The target is the class Ib ribonucleoside-diphosphate reductase assembly flavoprotein NrdI from Treponema pectinovorum.

Target sequence: MKIIYATAHGSTRKFLDKLAVTDALELKDGSEKVSEDFILFTPTTGNGLVPENVKTFLKDNHLHLKAVVGNCSSARHAKTFGFAADSISQEYKVPVLFKYEGEGSQSDVTIMKNLIAAW

Starting minibinder sequence: NREQKRQRRELIARVVNIIQSLGRSSKEEVIKALKEFFKKVKDKYSKAIIAIAQKIAKLLINKRFEENQ

Predicted starting complex, target first:
Amino acid sequence: MKIIYATAHGSTRKFLDKLAVTDALELKDGSEKVSEDFILFTPTTGNGLVPENVKTFLKDNHLHLKAVVGNCSSARHAKTFGFAADSISQEYKVPVLFKYEGEGSQSDVTIMKNLIAAW
Amino acid sequence: NREQKRQRRELIARVVNIIQSLGRSSKEEVIKALKEFFKKVKDKYSKAIIAIAQKIAKLLINKRFEENQ
């Protein structure tokens, strides 16, 4: 399963390193195109919104989206925890597999490895 | 084996959704809801798929209700 991600502060990249994911695609401006099914990792912006590069990317690529994983900075309000992932899930009818904070704990790594392996 | 992959993803998504929808429930209430759910669907999915979904459910419950060390 392909992994595609956006990151604001590098936290998602560090989490993917802990997962030993070496071939993930990082979104730049969101103009990227994919022809294979993927799981999307996305942060929530400071106001609880979907990042613009993610929004742009999904307009053209959502048919390949199978699930979303939400990352939340510890600097965010608890009430906006993973709202970008929830918004994507609602719009494109895909599950939110997981939400994690920061760079992910060891328990987060264990859970996400099991989810990816089963997906 | 596309159908087995679809069923595995479906069951995992349903488990994750149950746990998320019970975000304010006690550990006992979440465990009870999952036991009832697995009992209801045990004949719709293979034993291997059930086992995978149960493992994931246990990990998610442990994370939500984990004691900080």

All structures and outcomes described here are computed predictions, and none has been checked by experiment.

## Step 1: positions 5 and 66

Changing the binder's Lys5 to Glu and Glu66 to Arg weakens predicted affinity relative to the starting design. Lys5, on helix 1, only grazes target Trp119, and Glu66, on helix 3, only grazes target Ser107. Neither replacement holds a steady contact. Both substitutions reverse a charge, which may matter, but such faint contacts do not explain the loss. The starting design stays.

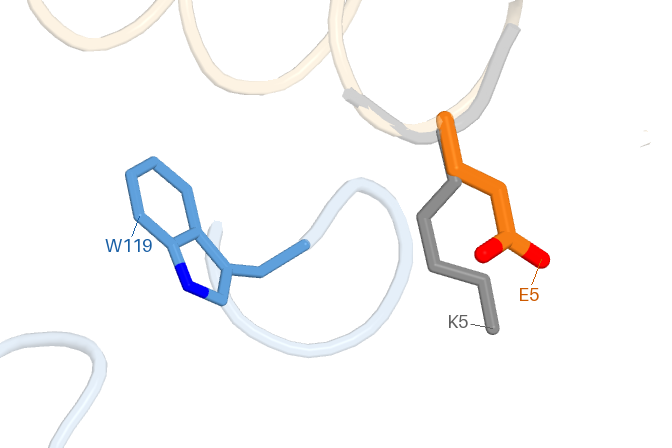
Binder Lys5 to Glu beside target Trp119, with the old side chain in gray, the new one in orange and the target in blue. In every panel, a dashed line is a polar contact in that particular model; a bond that most other predictions lack is treated as absent in the text.

## Step 2: positions 9 and 66

The model says that Arg9 to Lys, paired with Glu66 to Arg, weakens the interface. Binder Arg9 lies against target Trp119 and hydrogen bonds to its backbone. Lysine keeps the packing and the charge but loses the bond, plausibly because it is shorter and lacks arginine's spread of donors. On helix 3, Arg66 again finds no lasting partner, and binder Lys63 loses its hydrogen bond to target Ser107. Either substitution could be responsible, and neither is kept.

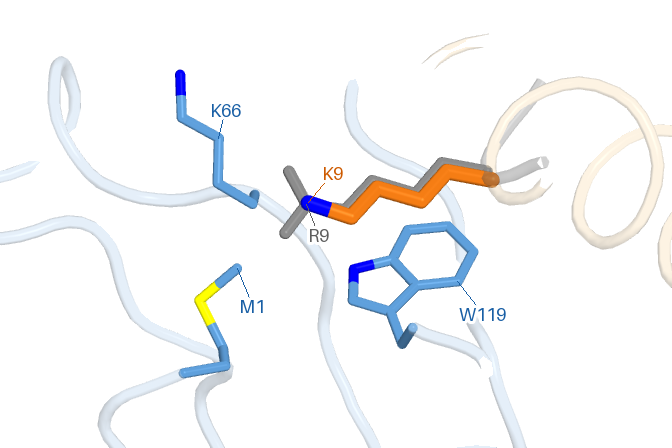
Binder Arg9 to Lys, with target Met1, Lys66 and Trp119.

## Step 3: positions 20 and 28

With Gln20 to Arg and Glu28 to Arg in the binder, predicted affinity goes up. Gln20, on helix 1, scarcely reaches target Val96, whereas Arg20 rests against it and hydrogen bonds to its backbone. The longer side chain seems to gain enough there to offset the nearby positive charge of target Lys99. Position 28, on helix 2, has no steady contact before or after, so Arg20 is the likelier contributor, though this step does not separate them. Both substitutions are carried forward.

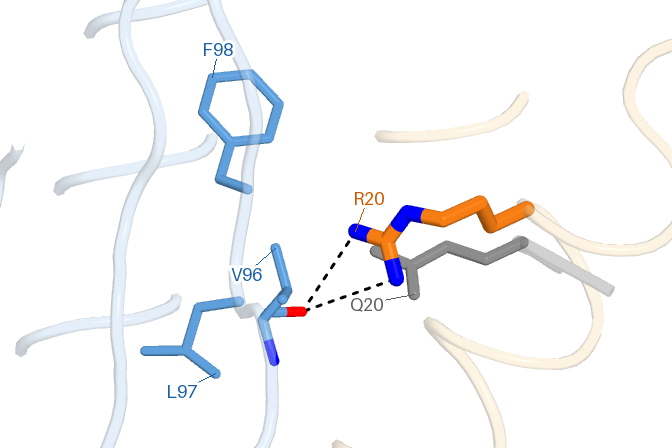
Binder Gln20 to Arg, with target Val96, Leu97 and Phe98.

## Step 4: positions 20 and 52

Changing binder Arg20 to Ile and Ile52 to Thr sharply weakens predicted affinity against the best design so far. An isoleucine side chain cannot donate a hydrogen bond, and Ile20 only brushes target Val96. Position 52 remains at the fringe of target Ala118, but elsewhere on helix 3, Leu59 loses target Thr110 and Lys63 loses its bond to target Ser107. The cost may therefore come from both helices. The pair is dropped.

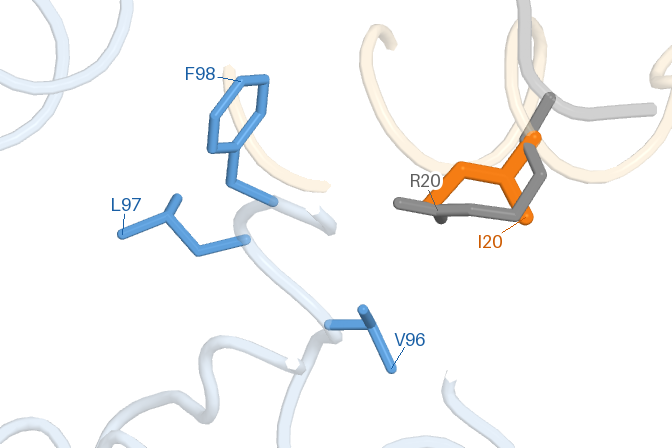
Binder Arg20 to Ile, with target Val96, Leu97 and Phe98.

## Step 5: positions 9 and 55

In the model, binder Arg9 to Lys with Lys55 to Gln weakens the interface. Lys9 again touches target Trp119 without bonding to its backbone. Gln55 preserves the hydrogen bond to target Asn114, so that bond does not require a charge. Binder Ile12 picks up target Ala118, while binder Leu59 loses target Thr110. Lys9 has now fared worse with two different partners, which suggests that arginine's backbone bond matters. Neither substitution is retained.

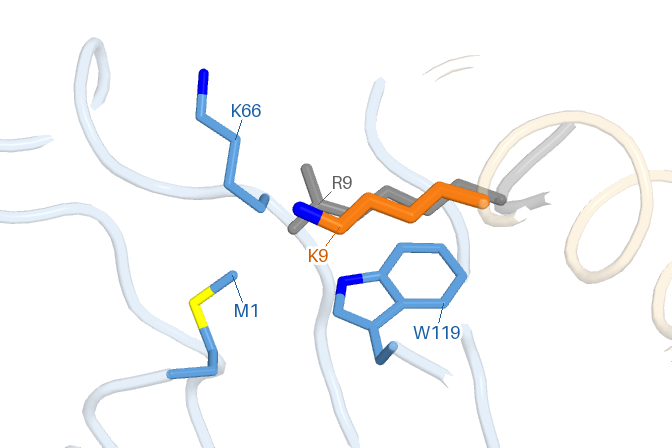
Binder Arg9 to Lys, shown among target Met1, Lys66 and Trp119.

## Step 6: positions 63 and 67

With binder Lys63 to Arg and Glu67 to Asn, predicted affinity is about flat. Lys63 hydrogen bonds to target Ser105 and Ser107, forms a salt bridge with target Asp108 and lies along target Ile111. Arginine keeps the last two contacts and trades the serines for packing against target Phe98 and a bond to the backbone of target Lys99. This looks like an even exchange. Position 67, in a binder loop, has no steady contact either way. The best design so far is unchanged.

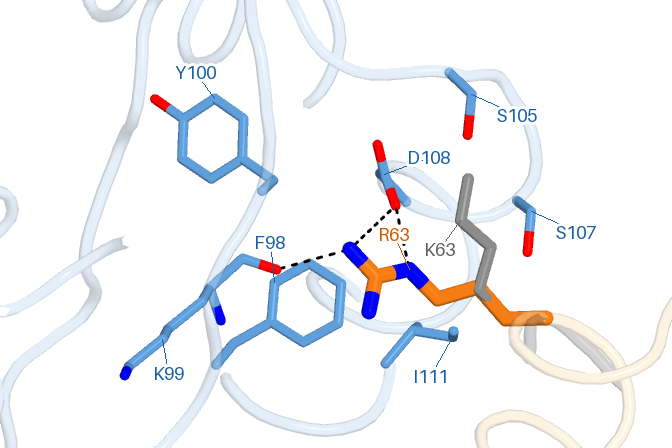
Binder Lys63 to Arg, with target residues including Phe98, Lys99, Ser105, Ser107, Asp108 and Ile111.

## Step 7: positions 9 and 56

Changing binder Arg9 to Tyr and Ile56 to Val greatly weakens predicted affinity. The tyrosine touches target Met1, Asp37, Lys66 and Trp119, and Val56 still meets target Leu115. Other contacts appear too: binder Val16 and Ile52 pack against target Pro95 and Ala118 respectively, and binder Arg20 forms a salt bridge with target Asp86.

However, helix 1 loses its hydrogen bonds to the target backbone, from position 8 to Ala118, position 9 to Trp119 and position 20 to Val96. Binder Arg8 also stops packing against Ala118. The bulky ring may shift the helix, with the added contacts failing to compensate, although Val56 could share the cost. Both are discarded.

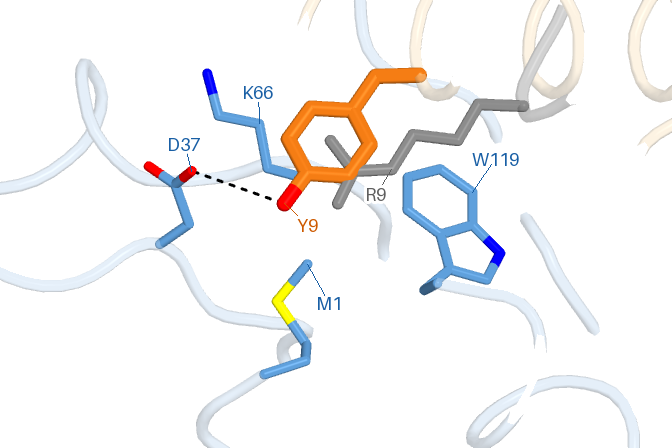
Binder Arg9 to Tyr, with target Met1, Asp37, Lys66 and Trp119.

## Step 8: positions 2 and 20

The model has binder Arg2 to Glu and Arg20 to Gln weakening the interface. Position 2 makes no stable contact in either form. Returning position 20 to glutamine removes the backbone bond and most of the contact with target Val96. Binder Arg28 is still present, which supports Arg20 as the source of the gain in step 3, though the charge reversal at position 2 may also count. The pair is set aside.

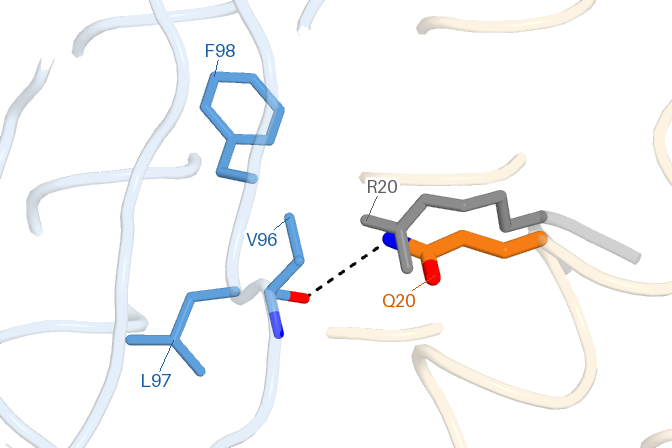
Binder Arg20 to Gln, with target Val96, Leu97 and Phe98.

## Step 9: positions 20 and 35

With binder Arg20 to Gln and Lys35 to Ser, predicted affinity goes down. Position 35, on helix 2, does not engage the target, and Gln20 once more only skims target Val96. The same result with a different noncontacting partner strengthens the inference that arginine's reach is useful here, even close to target Lys99. The design from step 3 stands.

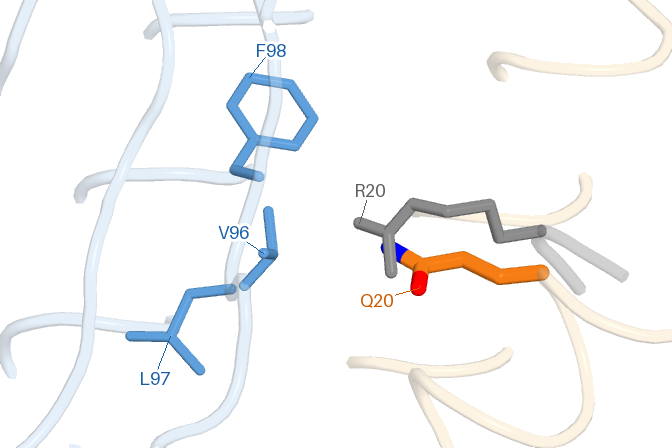
Binder Arg20 to Gln, beside target Val96, Leu97 and Phe98.

## Step 10: positions 12 and 59

Changing binder Ile12 to Lys and Leu59 to Val severely weakens predicted binding. The variant cannot be placed reliably on the target, so its contacts are unknown. Beforehand, Ile12 sits against target Trp119, and Leu59 spans target Thr110, Ile111 and Asn114. Putting a charge at one packing site while shortening the side chain at another could undermine both helices together, but that is only an inference. Neither substitution goes forward.

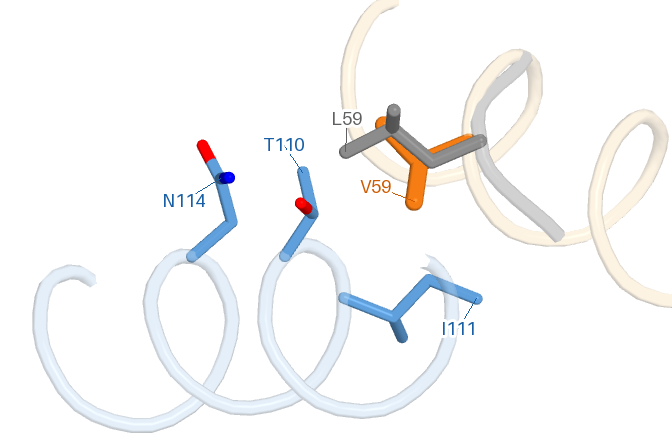
Binder Leu59 to Val, with the variant laid onto the earlier design's pose beside target Thr110, Ile111 and Asn114.

## Step 11: positions 16 and 26

According to the model, binder Val16 to Leu with Ser26 to Thr strengthens the interface. Val16, on helix 1, hardly reaches target Val96 and Leu97. Leucine extends one carbon farther and packs against Leu97, probably closing a hydrophobic gap. Binder Lys55 and Ile56 also gain packing against target Asn114, while binder Ala13 loosens from target Pro95. Loop position 26 has no steady contact, making Leu16 the more plausible cause. Both substitutions join the best design so far.

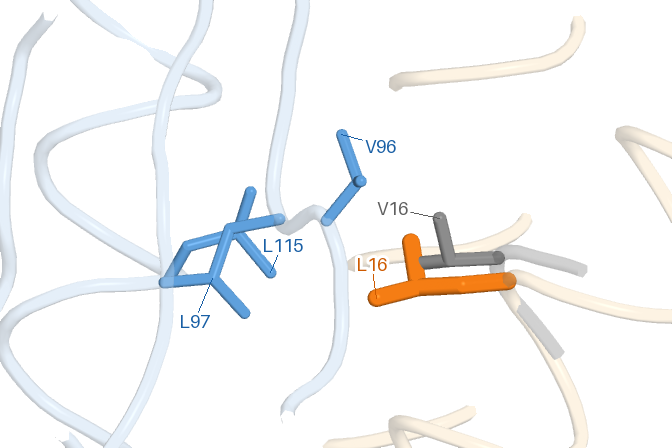
Binder Val16 to Leu, with target Val96, Leu97 and Leu115.

## Step 12: positions 52 and 56

With binder Ile52 to Leu and Ile56 to Thr, predicted affinity falls. Leu52 makes fuller contact with target Ala118 than isoleucine does. But where Ile56 packs against target Asn114 and Leu115, the smaller, polar threonine merely grazes Leu115. Binder Lys55 and Leu59 also lose packing against target Asn114 and Thr110 respectively. The loss of nonpolar bulk at position 56 seems to outweigh any benefit at 52, and neither is kept.

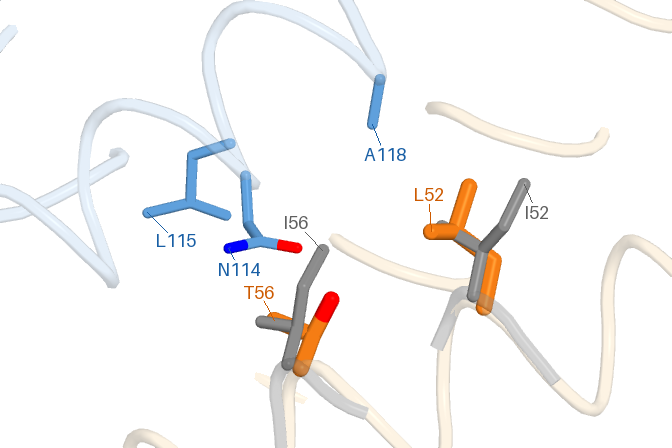
Binder Ile56 to Thr and Ile52 to Leu, with target Asn114, Leu115 and Ala118.

## Step 13: positions 59 and 60

Changing binder Leu59 to Trp and Leu60 to Ile weakens predicted affinity by a large margin. Despite its size, Trp59 retains only target Thr110, giving up Ile111 and Asn114. Ile60 keeps target Ile111 but loses Phe98. Binder Lys55 loses both its bond and its packing with target Asn114, and binder Lys63 loses its bond to target Ser107, although binder Ala13 regains target Pro95. The indole may prop helix 3 away from the target's helix, and isoleucine's earlier branching may limit its reach. The pair is dropped.

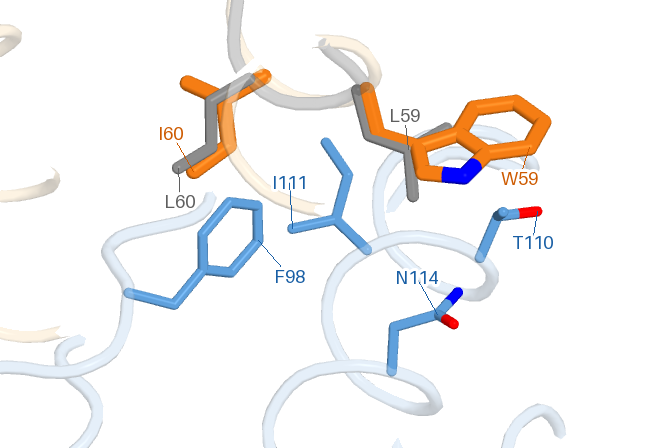
Binder Leu59 to Trp and Leu60 to Ile, with target Phe98, Thr110, Ile111 and Asn114.

## Step 14: positions 60 and 63

The model says that binder Leu60 to Met with Lys63 to Arg leaves the interface about as strong as before. Flexible, nonpolar methionine reaches both target Phe98 and Ile111, as leucine does. Arg63 repeats the exchange of step 6, keeping target Asp108 and Ile111 while moving from the serines to Phe98 and the Lys99 backbone. Binder Lys55 and Ile56 lose packing against target Asn114 with no clear net cost. The design from step 11 stays.

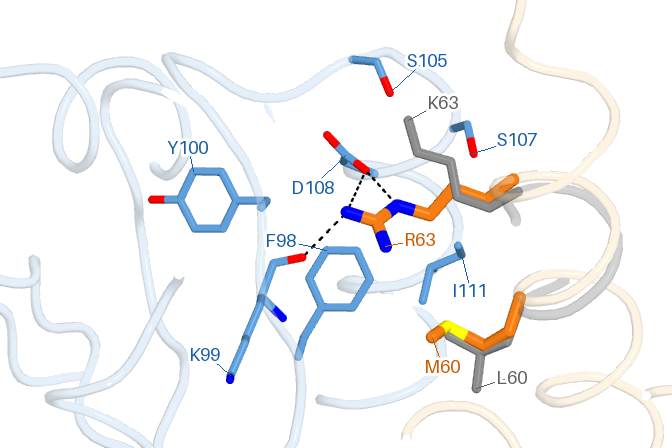
Binder Lys63 to Arg and Leu60 to Met, with target residues including Phe98, Lys99, Ser105, Ser107, Asp108 and Ile111.

## Step 15: positions 8 and 55

With binder Arg8 to Tyr and Lys55 to Val, predicted affinity goes down. Tyr8 replaces arginine's bond to the target Ala118 backbone with bonds to the backbone of Asn114 and Leu115, and it lies against target Ala118 and Trp119. Val55, short and without a side-chain donor, loses the bond to target Asn114 and nearly all contact with it. That loss is the more obvious explanation, but the effect of Tyr8 alone is unknown. Neither is carried forward.

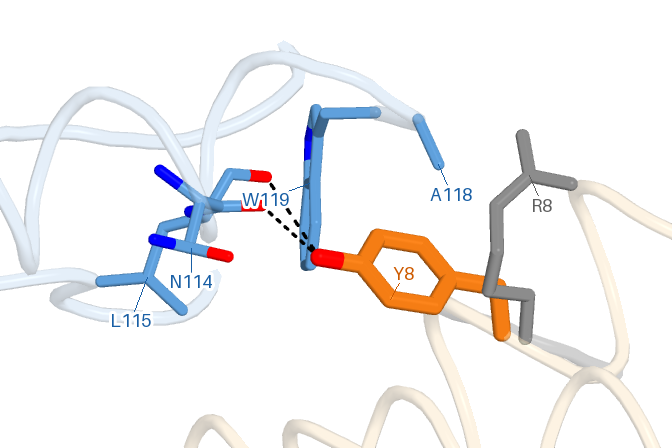
Binder Arg8 to Tyr, with target Asn114, Leu115, Ala118 and Trp119.

## Step 16: positions 12 and 13

Changing binder Ile12 to Val and Ala13 to Val improves predicted affinity. Val12 is smaller than isoleucine but still rests against target Trp119. Ala13 makes only glancing contact with target Pro95 and Trp119, whereas Val13 packs against both. Moving nonpolar bulk along helix 1 appears to fit this surface better, though the separate contributions are unresolved. Both substitutions are kept.

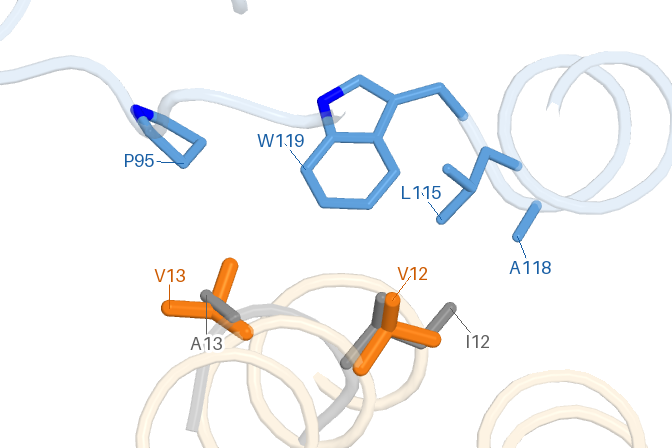
Binder Ile12 to Val and Ala13 to Val, with target Pro95, Leu115, Ala118 and Trp119.

## The resulting design

The design from step 16 is the best overall, with predicted binding far better than at the start. It carries Ile12 to Val, Ala13 to Val, Val16 to Leu, Gln20 to Arg, Ser26 to Thr and Glu28 to Arg, and its interface is modelled with confidence.

Final sequence: NREQKRQRRELVVRVLNIIRSLGRSTKREVIKALKEFFKKVKDKYSKAIIAIAQKIAKLLINKRFEENQ

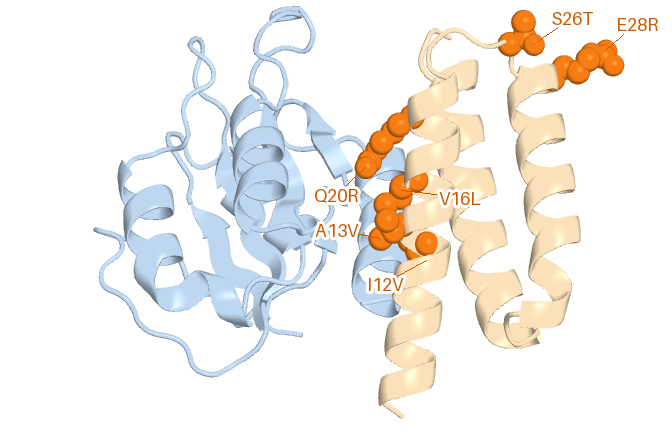
The whole final complex, with the target in pale blue, the binder in pale orange and the side chains that differ from the start as orange spheres.

## What the predictions favor

On binder helix 1, the predictions favor modest aliphatic side chains flanked by arginines that bond to the target backbone. Val12 and Val13 cover target Trp119, Val13 also meets target Pro95, and Leu16 reaches target Leu97. At one end, Arg8 and Arg9 bond to target Ala118 and Trp119 respectively. At the other, Arg20 bonds to target Val96 and, in the final design, Leu97.

On helix 3, they favor keeping the starting pattern. Binder Ile56, Leu59 and Leu60 present a nonpolar face to target Phe98 and the helix bearing Thr110, Ile111, Asn114 and Leu115. Binder Lys55 supplies a hydrogen bond to target Asn114, and position 63 pairs a long, positive side chain with target Asp108. Arginine at 63 and methionine at 60 appear tolerated, without a predicted gain.

The predictions argue against shortening binder Arg9 or Arg20, placing large aromatics at 9 or 59, introducing charge at 12 or polarity at 56, and using short or beta-branched residues at 55, 59 or 60. Each caution is an inference from paired substitutions. Added contact appears most useful where it fills a small gap and leaves the existing backbone hydrogen bonds in place.